Target, large ribosomal subunit protein uL23 from an unclassified Parcubacteria group bacterium: MPQGKNPGLYKIVEKPIVTEKAVSLSGGNKYVFRVSPKTNKVEVRKAIEKLYDVKVKDIRVINVIAKKRQVGRFEGWRSGFKKAIITLEKGFSIEISHS

Starting antibody Fv: VH: QVQLVQSGAEVKKPGASVKVSCKASGYTFTDYAMSWVRQAPGQGLEWMGVIDTGGNPDYAQKLQGRVTMTTDTSTSTAYMELRSLRSDDTAVYYCARTASETMKVWGQGTTVTVSS VL: DIQMTQSPSSLSASVGDRVTITCRASEDIYLGLSWYQQKPGKAPKLLIYAVIALHTGVPSRFSGSGSGTDFTLTISSLQPEDFATYYCQQYYDNYTFGQGTKLEIK

This is the structural model for those sequences.
Amino acid sequence: MPQGKNPGLYKIVEKPIVTEKAVSLSGGNKYVFRVSPKTNKVEVRKAIEKLYDVKVKDIRVINVIAKKRQVGRFEGWRSGFKKAIITLEKGFSIEISHS
Amino acid sequence: QVQLVQSGAEVKKPGASVKVSCKASGYTFTDYAMSWVRQAPGQGLEWMGVIDTGGNPDYAQKLQGRVTMTTDTSTSTAYMELRSLRSDDTAVYYCARTASETMKVWGQGTTVTVSS
Amino acid sequence: DIQMTQSPSSLSASVGDRVTITCRASEDIYLGLSWYQQKPGKAPKLLIYAVIALHTGVPSRFSGSGSGTDFTLTISSLQPEDFATYYCQQYYDNYTFGQGTKLEIK
């Protein structure tokens, strides 16, 4: 596909989640990403497959609900987001770099 | 094993044209796009364009009208032709097999020198 | 056009040092960023794609991070073969390379 002609796919996957827990899932060929709140599994599959040149076996989308957050003596709100747990087909992997 | 072998060095005069070839082997040629990138002496990399698996090119705006990218699927060869050459077109020209927007395999480069 | 600005333009470091190269996009490019290594007289090689993913065969001392407009390539323990020029490239909207960072080993 010509580059730059499908910029909407890049907006679906916002950033990788590289916490220690998320990284531990890569041994089971699972990867975690923060995704657009308005997306669905079909669009997430297309975006991940294009972005990482892989075939996706399964996608689990989790809505992380906005929560009231207290930091010391102050209250605030952390907005909600969606995360996707991606399982890749056999023979595909993403080698995530770690610093 | 995947290889991209480019045609040899060229010396051209201003106003001429050059056509660089890039022969692919070790993979199904029609499964991947081919990008062209050039690098002037002492300078950084400059993307020139890409030709997709269907033979449809997309060119850098700066080069629109002067460049033509084609493929010959029967010989697994990509071509880049740059017309109306100027001295600032002196560069090494690379082909690169492109999948999912990244250039994973590169040719060895073709030096094109444009001098009067 | 999305402009990509690398810093520094060049640096010198010793074997074993931790080296960090940054790349800033003029607008949000999300995860559409790759890093390339180029040695003198050679074609570039892909190191990192989609910000964090190592290309096949790239040593684990290389890592990528960032999102949005600010991105970093890190070499955790510099080796003699890492002497090269490094380029970031955005591929979110068309393609734009950074101007390059030349890494010299003392």

At the start, the VL loops and nearby framework cover target Tyr10, the stretch from Val13 to Pro16, and the helical residues Leu51 and Tyr52, and they run alongside the tail at Glu95 to Ser99. CDR-H3 meets the charged target residues Lys50 and Asp53.

Every structure and every verdict on binding here comes from computation, with no experiment behind it. Numbering is sequential along each chain. Antibody residues are marked VH or VL, and unmarked residues belong to the target. Each mutant is compared with the parent, the best design up to that point.

## Mutant 1: VL Tyr91 to Val

VL Tyr91, in CDR-L3, rests against Tyr10. Substituting Val is predicted to be harmless but brings no gain, so the parent stays. Val only grazes Tyr10, which suggests that the original ring contact contributes little.

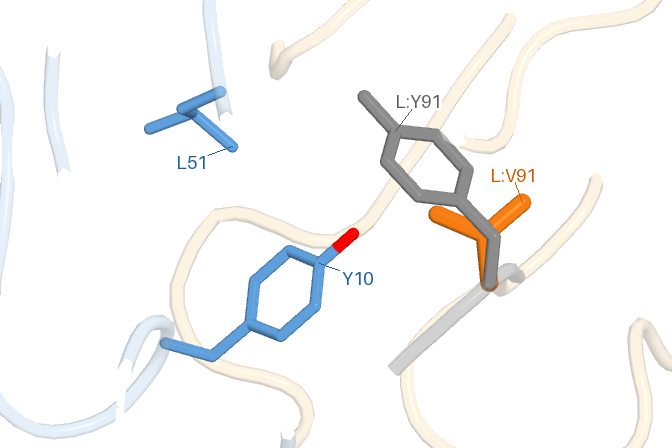
VL Tyr91 to Val beside Tyr10 and Leu51, with the old side chain gray, the new one orange and target residues blue. In every panel, a dashed line is a polar contact in that particular model; the text follows the consensus of the predictions, so the two can differ.

## Mutant 2: VL Tyr91 to Trp

The same Tyr10 contact now passes to a larger ring. Predicted binding is much stronger, and this mutant becomes the parent. Trp touches both Tyr10 and Leu51, probably covering hydrophobic surface that Tyr and Val cannot span. VH Glu101 also gains a hydrogen bond to Tyr10, while VH Ser100 lets go of Asp53.

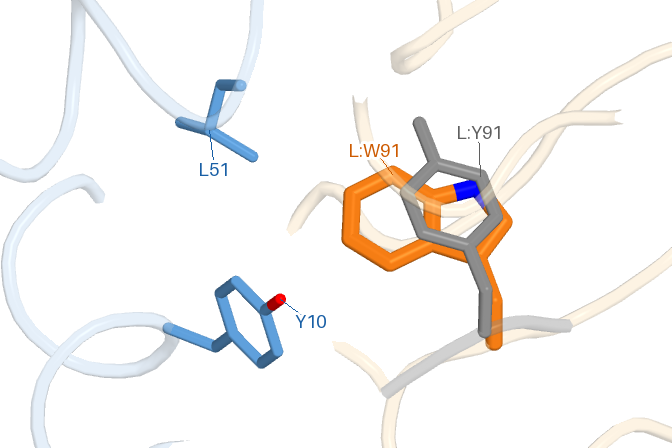
VL Tyr91 to Trp, with Tyr10 and Leu51.

## Mutant 3: VH Glu101 to Val

VH Glu101, in CDR-H3, lies against Tyr10 and hydrogen bonds to it. Val is predicted to be harmful and is not kept. It finds Leu51 but cannot form the hydrogen bond, and the nonpolar contact seems a poor exchange.

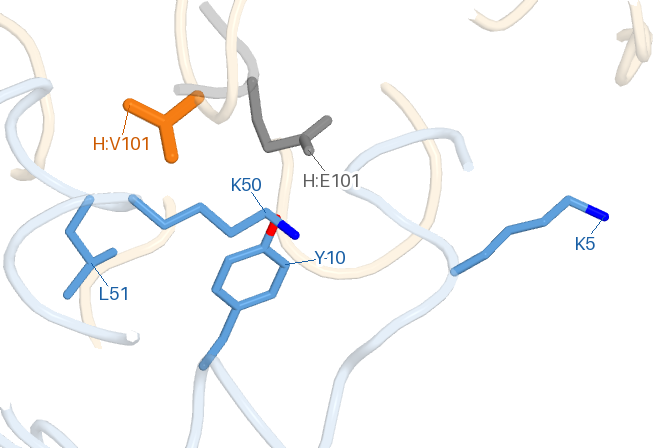
VH Glu101 to Val, near Tyr10, Lys50 and Leu51.

## Mutant 4: VL Trp91 to Tyr and VL Asn94 to Val

In CDR-L3, VL Trp91 spans Tyr10 and Leu51, while VL Asn94 just brushes Met1. The pair weakens predicted binding and is dropped. VL Tyr91 reaches only Tyr10, and VL Val94 skims Gln3 and Gly4. Given mutant 2, losing Trp is the likely cost, though Val's share is unknown.

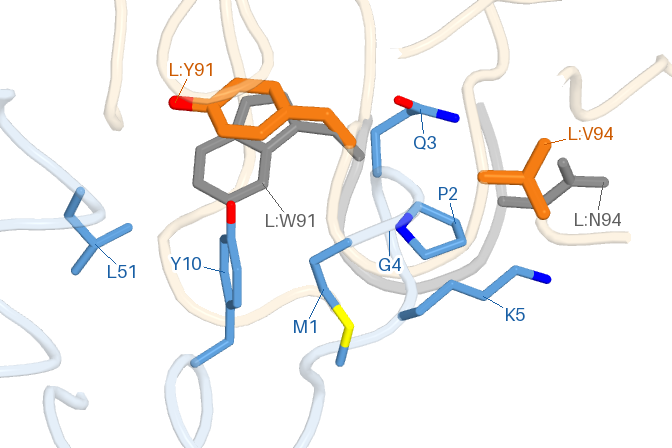
VL Trp91 to Tyr and VL Asn94 to Val, with Met1 to Lys5, Tyr10 and Leu51.

## Mutant 5: VL Ala50 to Met

VL Ala50, in CDR-L2, sits against Tyr52 and hydrogen bonds to it through its own backbone. Met is predicted to be very harmful, and Ala stays. The mutant has no reliable bound model. Such a close backbone approach probably leaves no room for a long side chain.

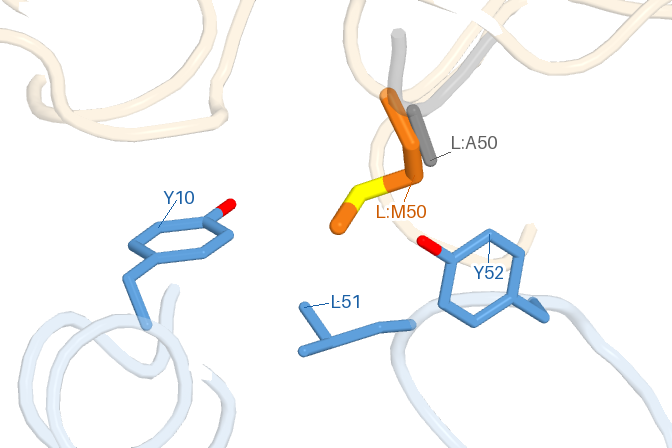
VL Ala50 to Met, beside Tyr10, Leu51 and Tyr52.

## Mutant 6: VH Ser100 to Asn and VL Gly32 to Tyr

VH Ser100, in CDR-H3, hydrogen bonds to the Lys50 backbone, and VL Gly32, in CDR-L1, has no lasting target contact. Together the substitutions are predicted to be helpful, and both enter the parent.

VH Asn100 bonds to the backbones of Glu49 and Lys50 and lies against Lys50 and Asp53. VL Tyr32 covers Tyr10 and Leu51, while VL Trp91 gives up Tyr10. The amide suits exposed backbone at a helix end and the ring suits a hydrophobic patch, so either could account for the gain.

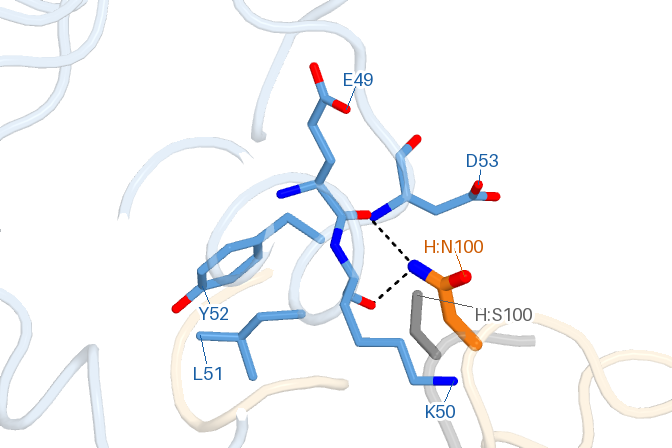
VH Ser100 to Asn, with target residues Glu49 to Asp53.

## Mutant 7: VL Tyr49 to Val and VL Ala50 to Met

Framework residue VL Tyr49 leans on Tyr52, and VL Ala50 now touches both Leu51 and Tyr52. Predicted binding is far weaker, and neither change is kept. No dependable pose emerges. Met alone was similarly damaging, so shrinking its neighbor offers no apparent rescue, and Val's own effect is unknown.

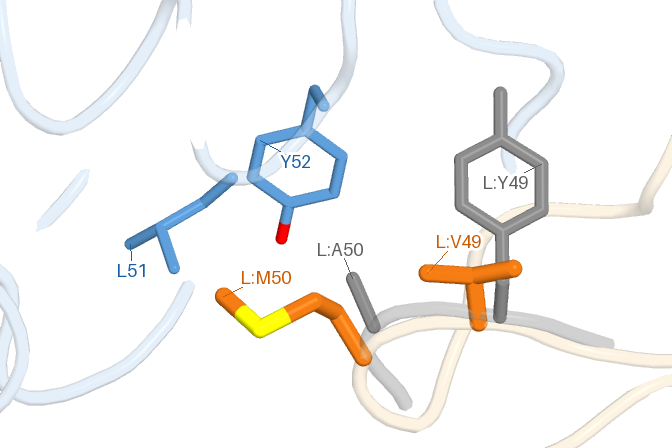
VL Tyr49 to Val and VL Ala50 to Met, beside Leu51 and Tyr52.

## Mutant 8: VL Ala50 to Asp

A short acid replaces the methyl group that faces Leu51 and Tyr52. This is predicted to be very harmful, and the parent stands. The complex cannot be modelled with confidence. Since both Met and Asp are poorly tolerated, tight space is the simplest explanation, and burying a charge may add to the cost.

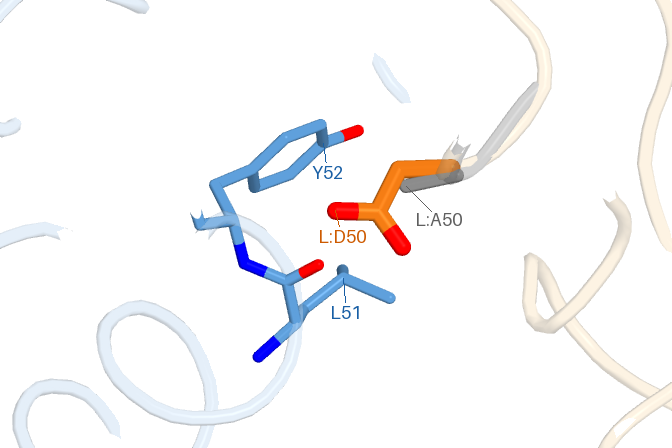
VL Ala50 to Asp, laid onto the parent's pose beside Leu51 and Tyr52.

## Mutant 9: VL Tyr30 to Asp and VL Tyr95 to Val

VL Tyr30, in CDR-L1, lies along Lys11 and Glu14, and VL Tyr95, in CDR-L3, touches Pro2. Predicted binding becomes much weaker, so both tyrosines stay. There is no trustworthy pose to inspect. Asp may be repelled by Glu14, but two rings go at once and their effects cannot be separated.

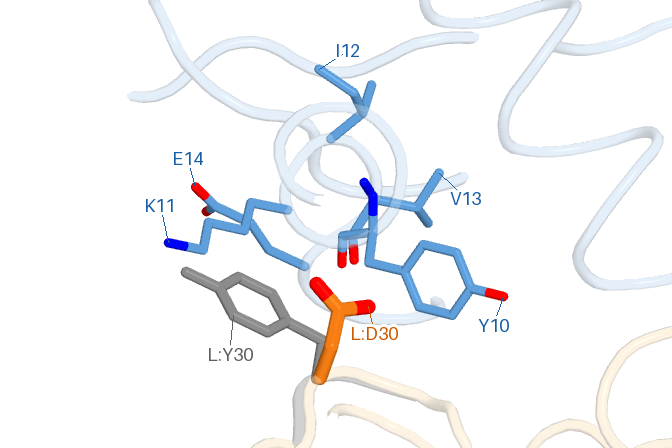
VL Tyr30 to Asp, laid onto the parent's pose near Tyr10 to Glu14.

## Mutant 10: VH Asn100 to Leu and VL Tyr92 to Trp

VH Asn100 bonds to the Glu49 and Lys50 backbones, while VL Tyr92, in CDR-L3, contacts Gln3, Tyr10 and Lys11. The combination is predicted to be very harmful and is discarded. Its binding mode is uncertain. Leu lacks the amide's hydrogen bonding and Trp may crowd its site, but neither is tested alone.

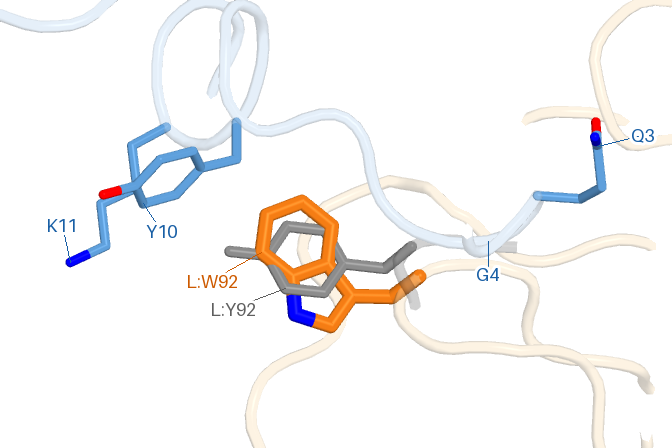
VL Tyr92 to Trp, with Gln3, Gly4, Tyr10 and Lys11.

## Mutant 11: VH Glu101 to Lys

In this parent, VH Glu101 forms a salt bridge with Lys50, touches Met1 and bonds to its backbone. Reversing the charge weakens predicted binding, and Glu is retained. Lys instead contacts Pro2 and bonds to its backbone. The likely cost is the lost salt bridge, with a positive charge now placed near Lys50.

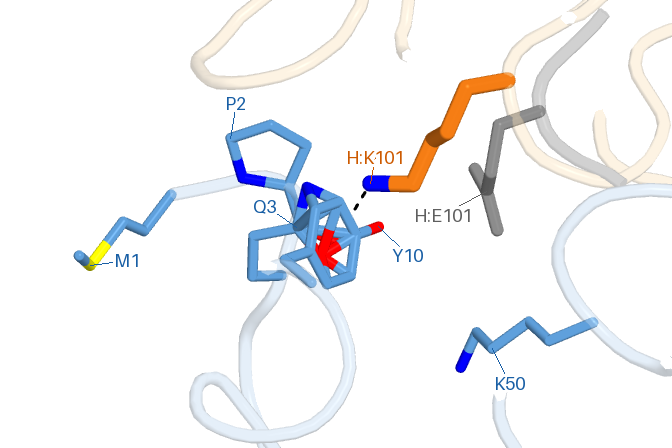
VH Glu101 to Lys, with Met1 to Gln3, Tyr10 and Lys50.

## Mutant 12: VH Asp58 to Glu and VH Thr102 to Lys

VH Asp58, in CDR-H2, hardly reaches Met1, and VH Thr102, in CDR-H3, makes no consistent target contact. Predicted binding is stronger, and the double mutant becomes the parent.

VH Glu58 reaches Pro2. VH Lys102 forms a salt bridge with Asp53 and bonds to the backbones of Lys50 and Leu51, while VH Asn100 now hydrogen bonds to Asp53. A positive amine suits the carbonyls at a helix end and the adjacent acid. That makes Lys a plausible contributor, although the substitutions are not tested separately.

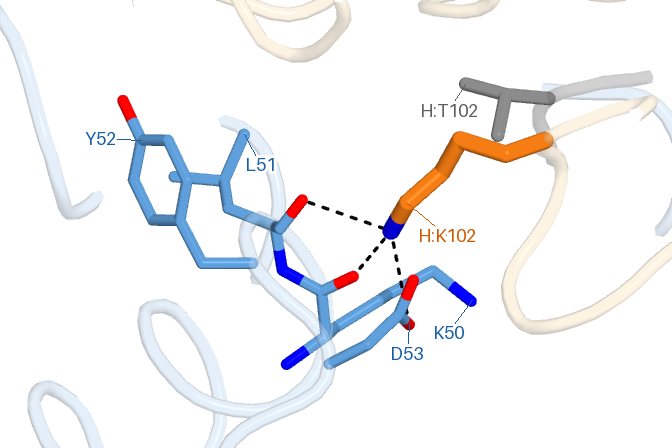
VH Thr102 to Lys, with target residues Lys50 to Asp53.

## Mutant 13: VL Ile52 to Val

VL Ile52, in CDR-L2, nestles among Pro16, Tyr52 and Ile96. Trimming it to Val is predicted to be harmful, so Ile stays. Val keeps Pro16 and Ile96 but loses Tyr52, and the backbone bonds to Ser97 shift from VL Ser60 and VL Phe62 to VL Val52 and VL Gly64. The smaller side chain probably fits this hydrophobic pocket less well.

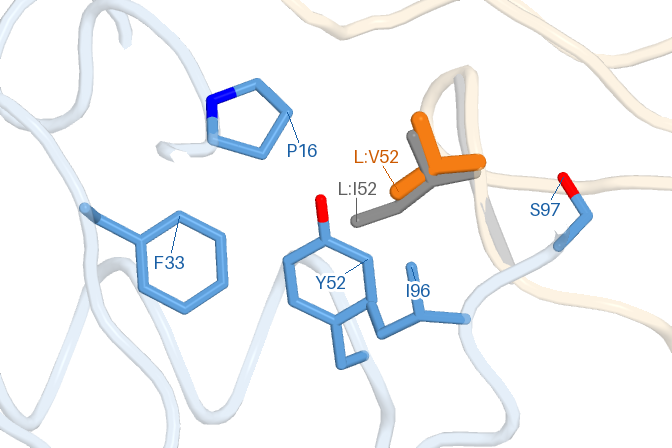
VL Ile52 to Val, among Pro16, Phe33, Tyr52, Ile96 and Ser97.

## Mutant 14: VH Asn100 to Phe and VH Glu101 to Ala

VH Asn100 hydrogen bonds to Asp53, while VH Glu101 bonds to Tyr10 and pairs with Lys50. Predicted binding is far weaker, and the parent is unchanged. Phe rests on Lys50, and Ala has no stable contact. The loss of polar bonds from both positions probably outweighs the new packing.

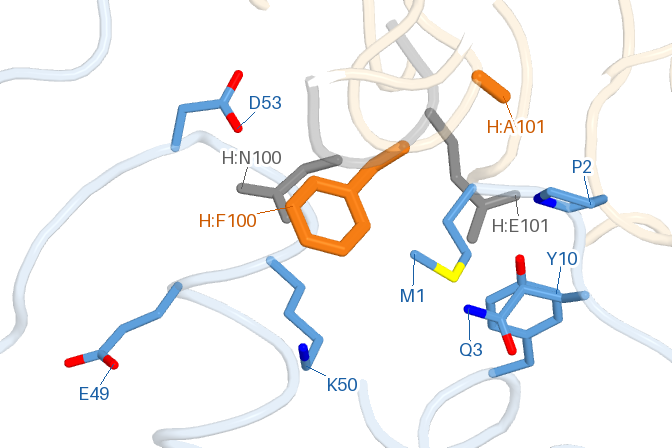
VH Asn100 to Phe and VH Glu101 to Ala, near Tyr10, Glu49, Lys50 and Asp53.

## Mutant 15: VL Tyr30 to Gly

This substitution removes the ring that lies along Lys11 and Glu14. It is predicted to be harmful and is not carried forward. Gly makes no lasting contact, VL Leu31 loses Phe33, and VL Tyr32 comes off the Tyr10 side chain. The ring appears both to cover target surface and to help position CDR-L1.

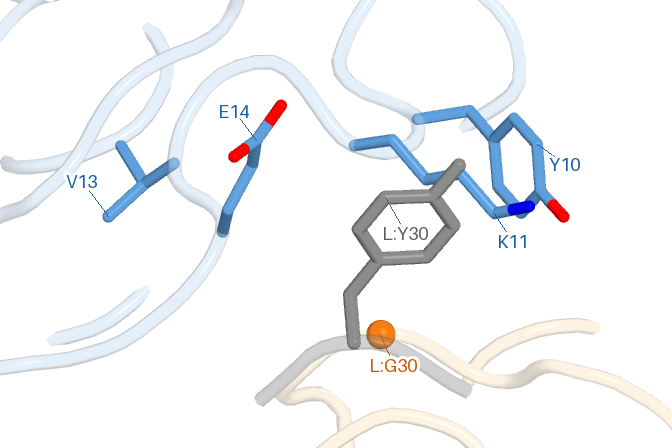
VL Tyr30 to Gly, with Tyr10, Lys11, Val13 and Glu14.

## Mutant 16: VL Asn94 to Arg and VL Tyr95 to Lys

VL Asn94 lightly touches Met1 and Pro2, and VL Tyr95 rests on Pro2. The pair is predicted to be harmless, with no gain, so the parent stays. Neither new side chain holds a target contact, suggesting that this edge matters little. It also points to VL Asp30 as the likelier problem in mutant 9, although Val at VL 95 is never tested alone.

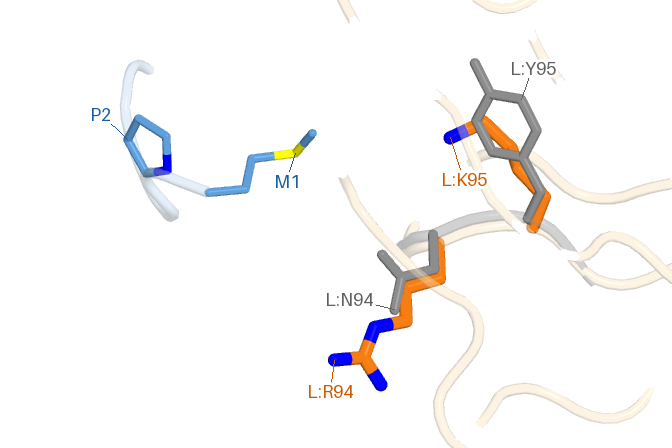
VL Asn94 to Arg and VL Tyr95 to Lys, near Met1 and Pro2.

## Mutant 17: VH Ala99 to Val and VL Ile52 to Phe

VH Ala99, in CDR-H3, grazes Asp53, and VL Ile52 contacts Pro16, Tyr52 and Ile96. Predicted binding is weaker, and both substitutions are dropped. VH Val99 presses on Asp53, while VL Phe52 loses Tyr52 and bonds to Ser97 through its backbone, as Val did in mutant 13. The pocket may favor Ile's shape, but nonpolar bulk beside Asp53 could also be responsible.

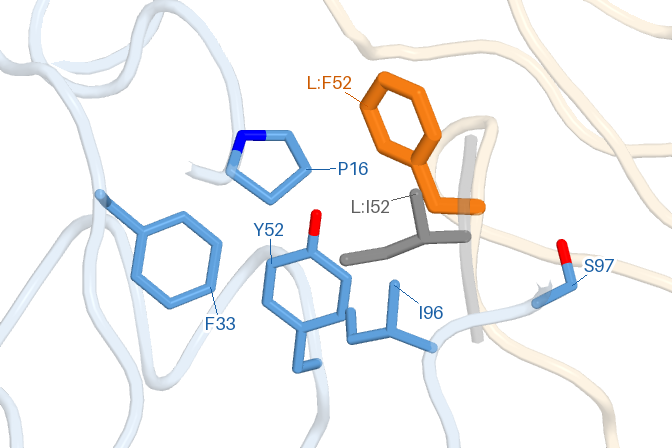
VL Ile52 to Phe, among Pro16, Phe33, Tyr52, Ile96 and Ser97.

## Mutant 18: VH Asn100 to Val and VH Glu101 to Asp

The parent uses these positions to bond to Asp53, Tyr10 and Lys50. The substitutions are predicted to be very harmful and are not kept. Val touches Lys50 and Asp53 without hydrogen bonding. Asp preserves the Lys50 salt bridge but misses Tyr10, and VH Lys102 loses its salt bridge with Asp53. Keeping the negative charge seems insufficient when the surrounding polar network is disrupted.

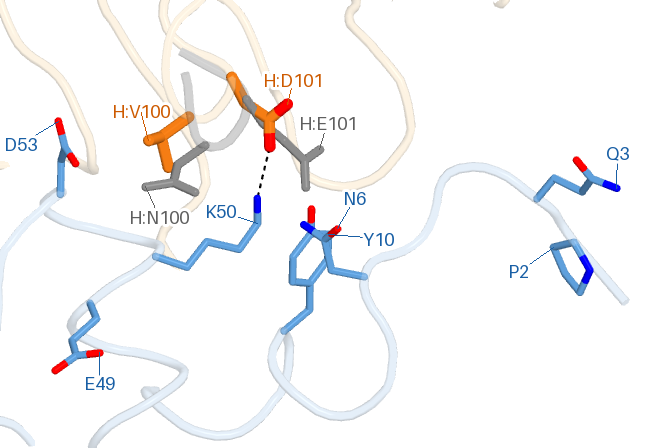
VH Asn100 to Val and VH Glu101 to Asp, near Tyr10, Glu49, Lys50 and Asp53.

## The final design

Mutant 12 is the best design overall: VH: QVQLVQSGAEVKKPGASVKVSCKASGYTFTDYAMSWVRQAPGQGLEWMGVIDTGGNPEYAQKLQGRVTMTTDTSTSTAYMELRSLRSDDTAVYYCARTANEKMKVWGQGTTVTVSS VL: DIQMTQSPSSLSASVGDRVTITCRASEDIYLYLSWYQQKPGKAPKLLIYAVIALHTGVPSRFSGSGSGTDFTLTISSLQPEDFATYYCQQWYDNYTFGQGTKLEIK

It carries VH Asp58 to Glu, VH Ser100 to Asn, VH Thr102 to Lys, VL Gly32 to Tyr and VL Tyr91 to Trp. Its interface is modelled with confidence, and its predicted binding is much stronger than that of the starting Fv.

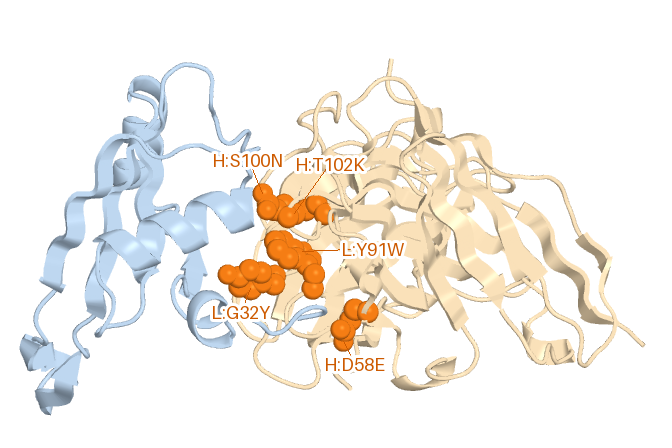
The final complex, with the target pale blue, the Fv pale orange and the side chains that differ from the start as orange spheres.

## What this target wants

The predictions favor aromatic cover over Tyr10 and Leu51. Trp at VL 91 is the one gain traced to a single substitution, and Tyr at VL 32 joins it as part of a helpful pair. Around Tyr52 they favor a close fit, with small Ala at VL 50 and Ile at VL 52. They also favor a ring at VL 30, along Lys11 and Glu14. VL Leu31 on the Val13 to Pro16 stretch and the backbone bonds to Glu95 and Ser97 complete the VL surface, though substitutions do not test them directly.

Around Lys50 and Asp53, the predictions favor polar, charge-matched CDR-H3 residues: Asn at VH 100, Glu at VH 101 and Lys at VH 102, alongside the original VH Lys104. VL 94 and VL 95, near the target's N terminus, appear tolerant.

They disfavor bulk or charge at VL 50, removal of the VL 30 ring, shortening VL Ile52, and loss or reversal of the VH 101 charge. Every mutant with a hydrophobic residue at VH 100 also has much weaker predicted binding, though each carries a second substitution.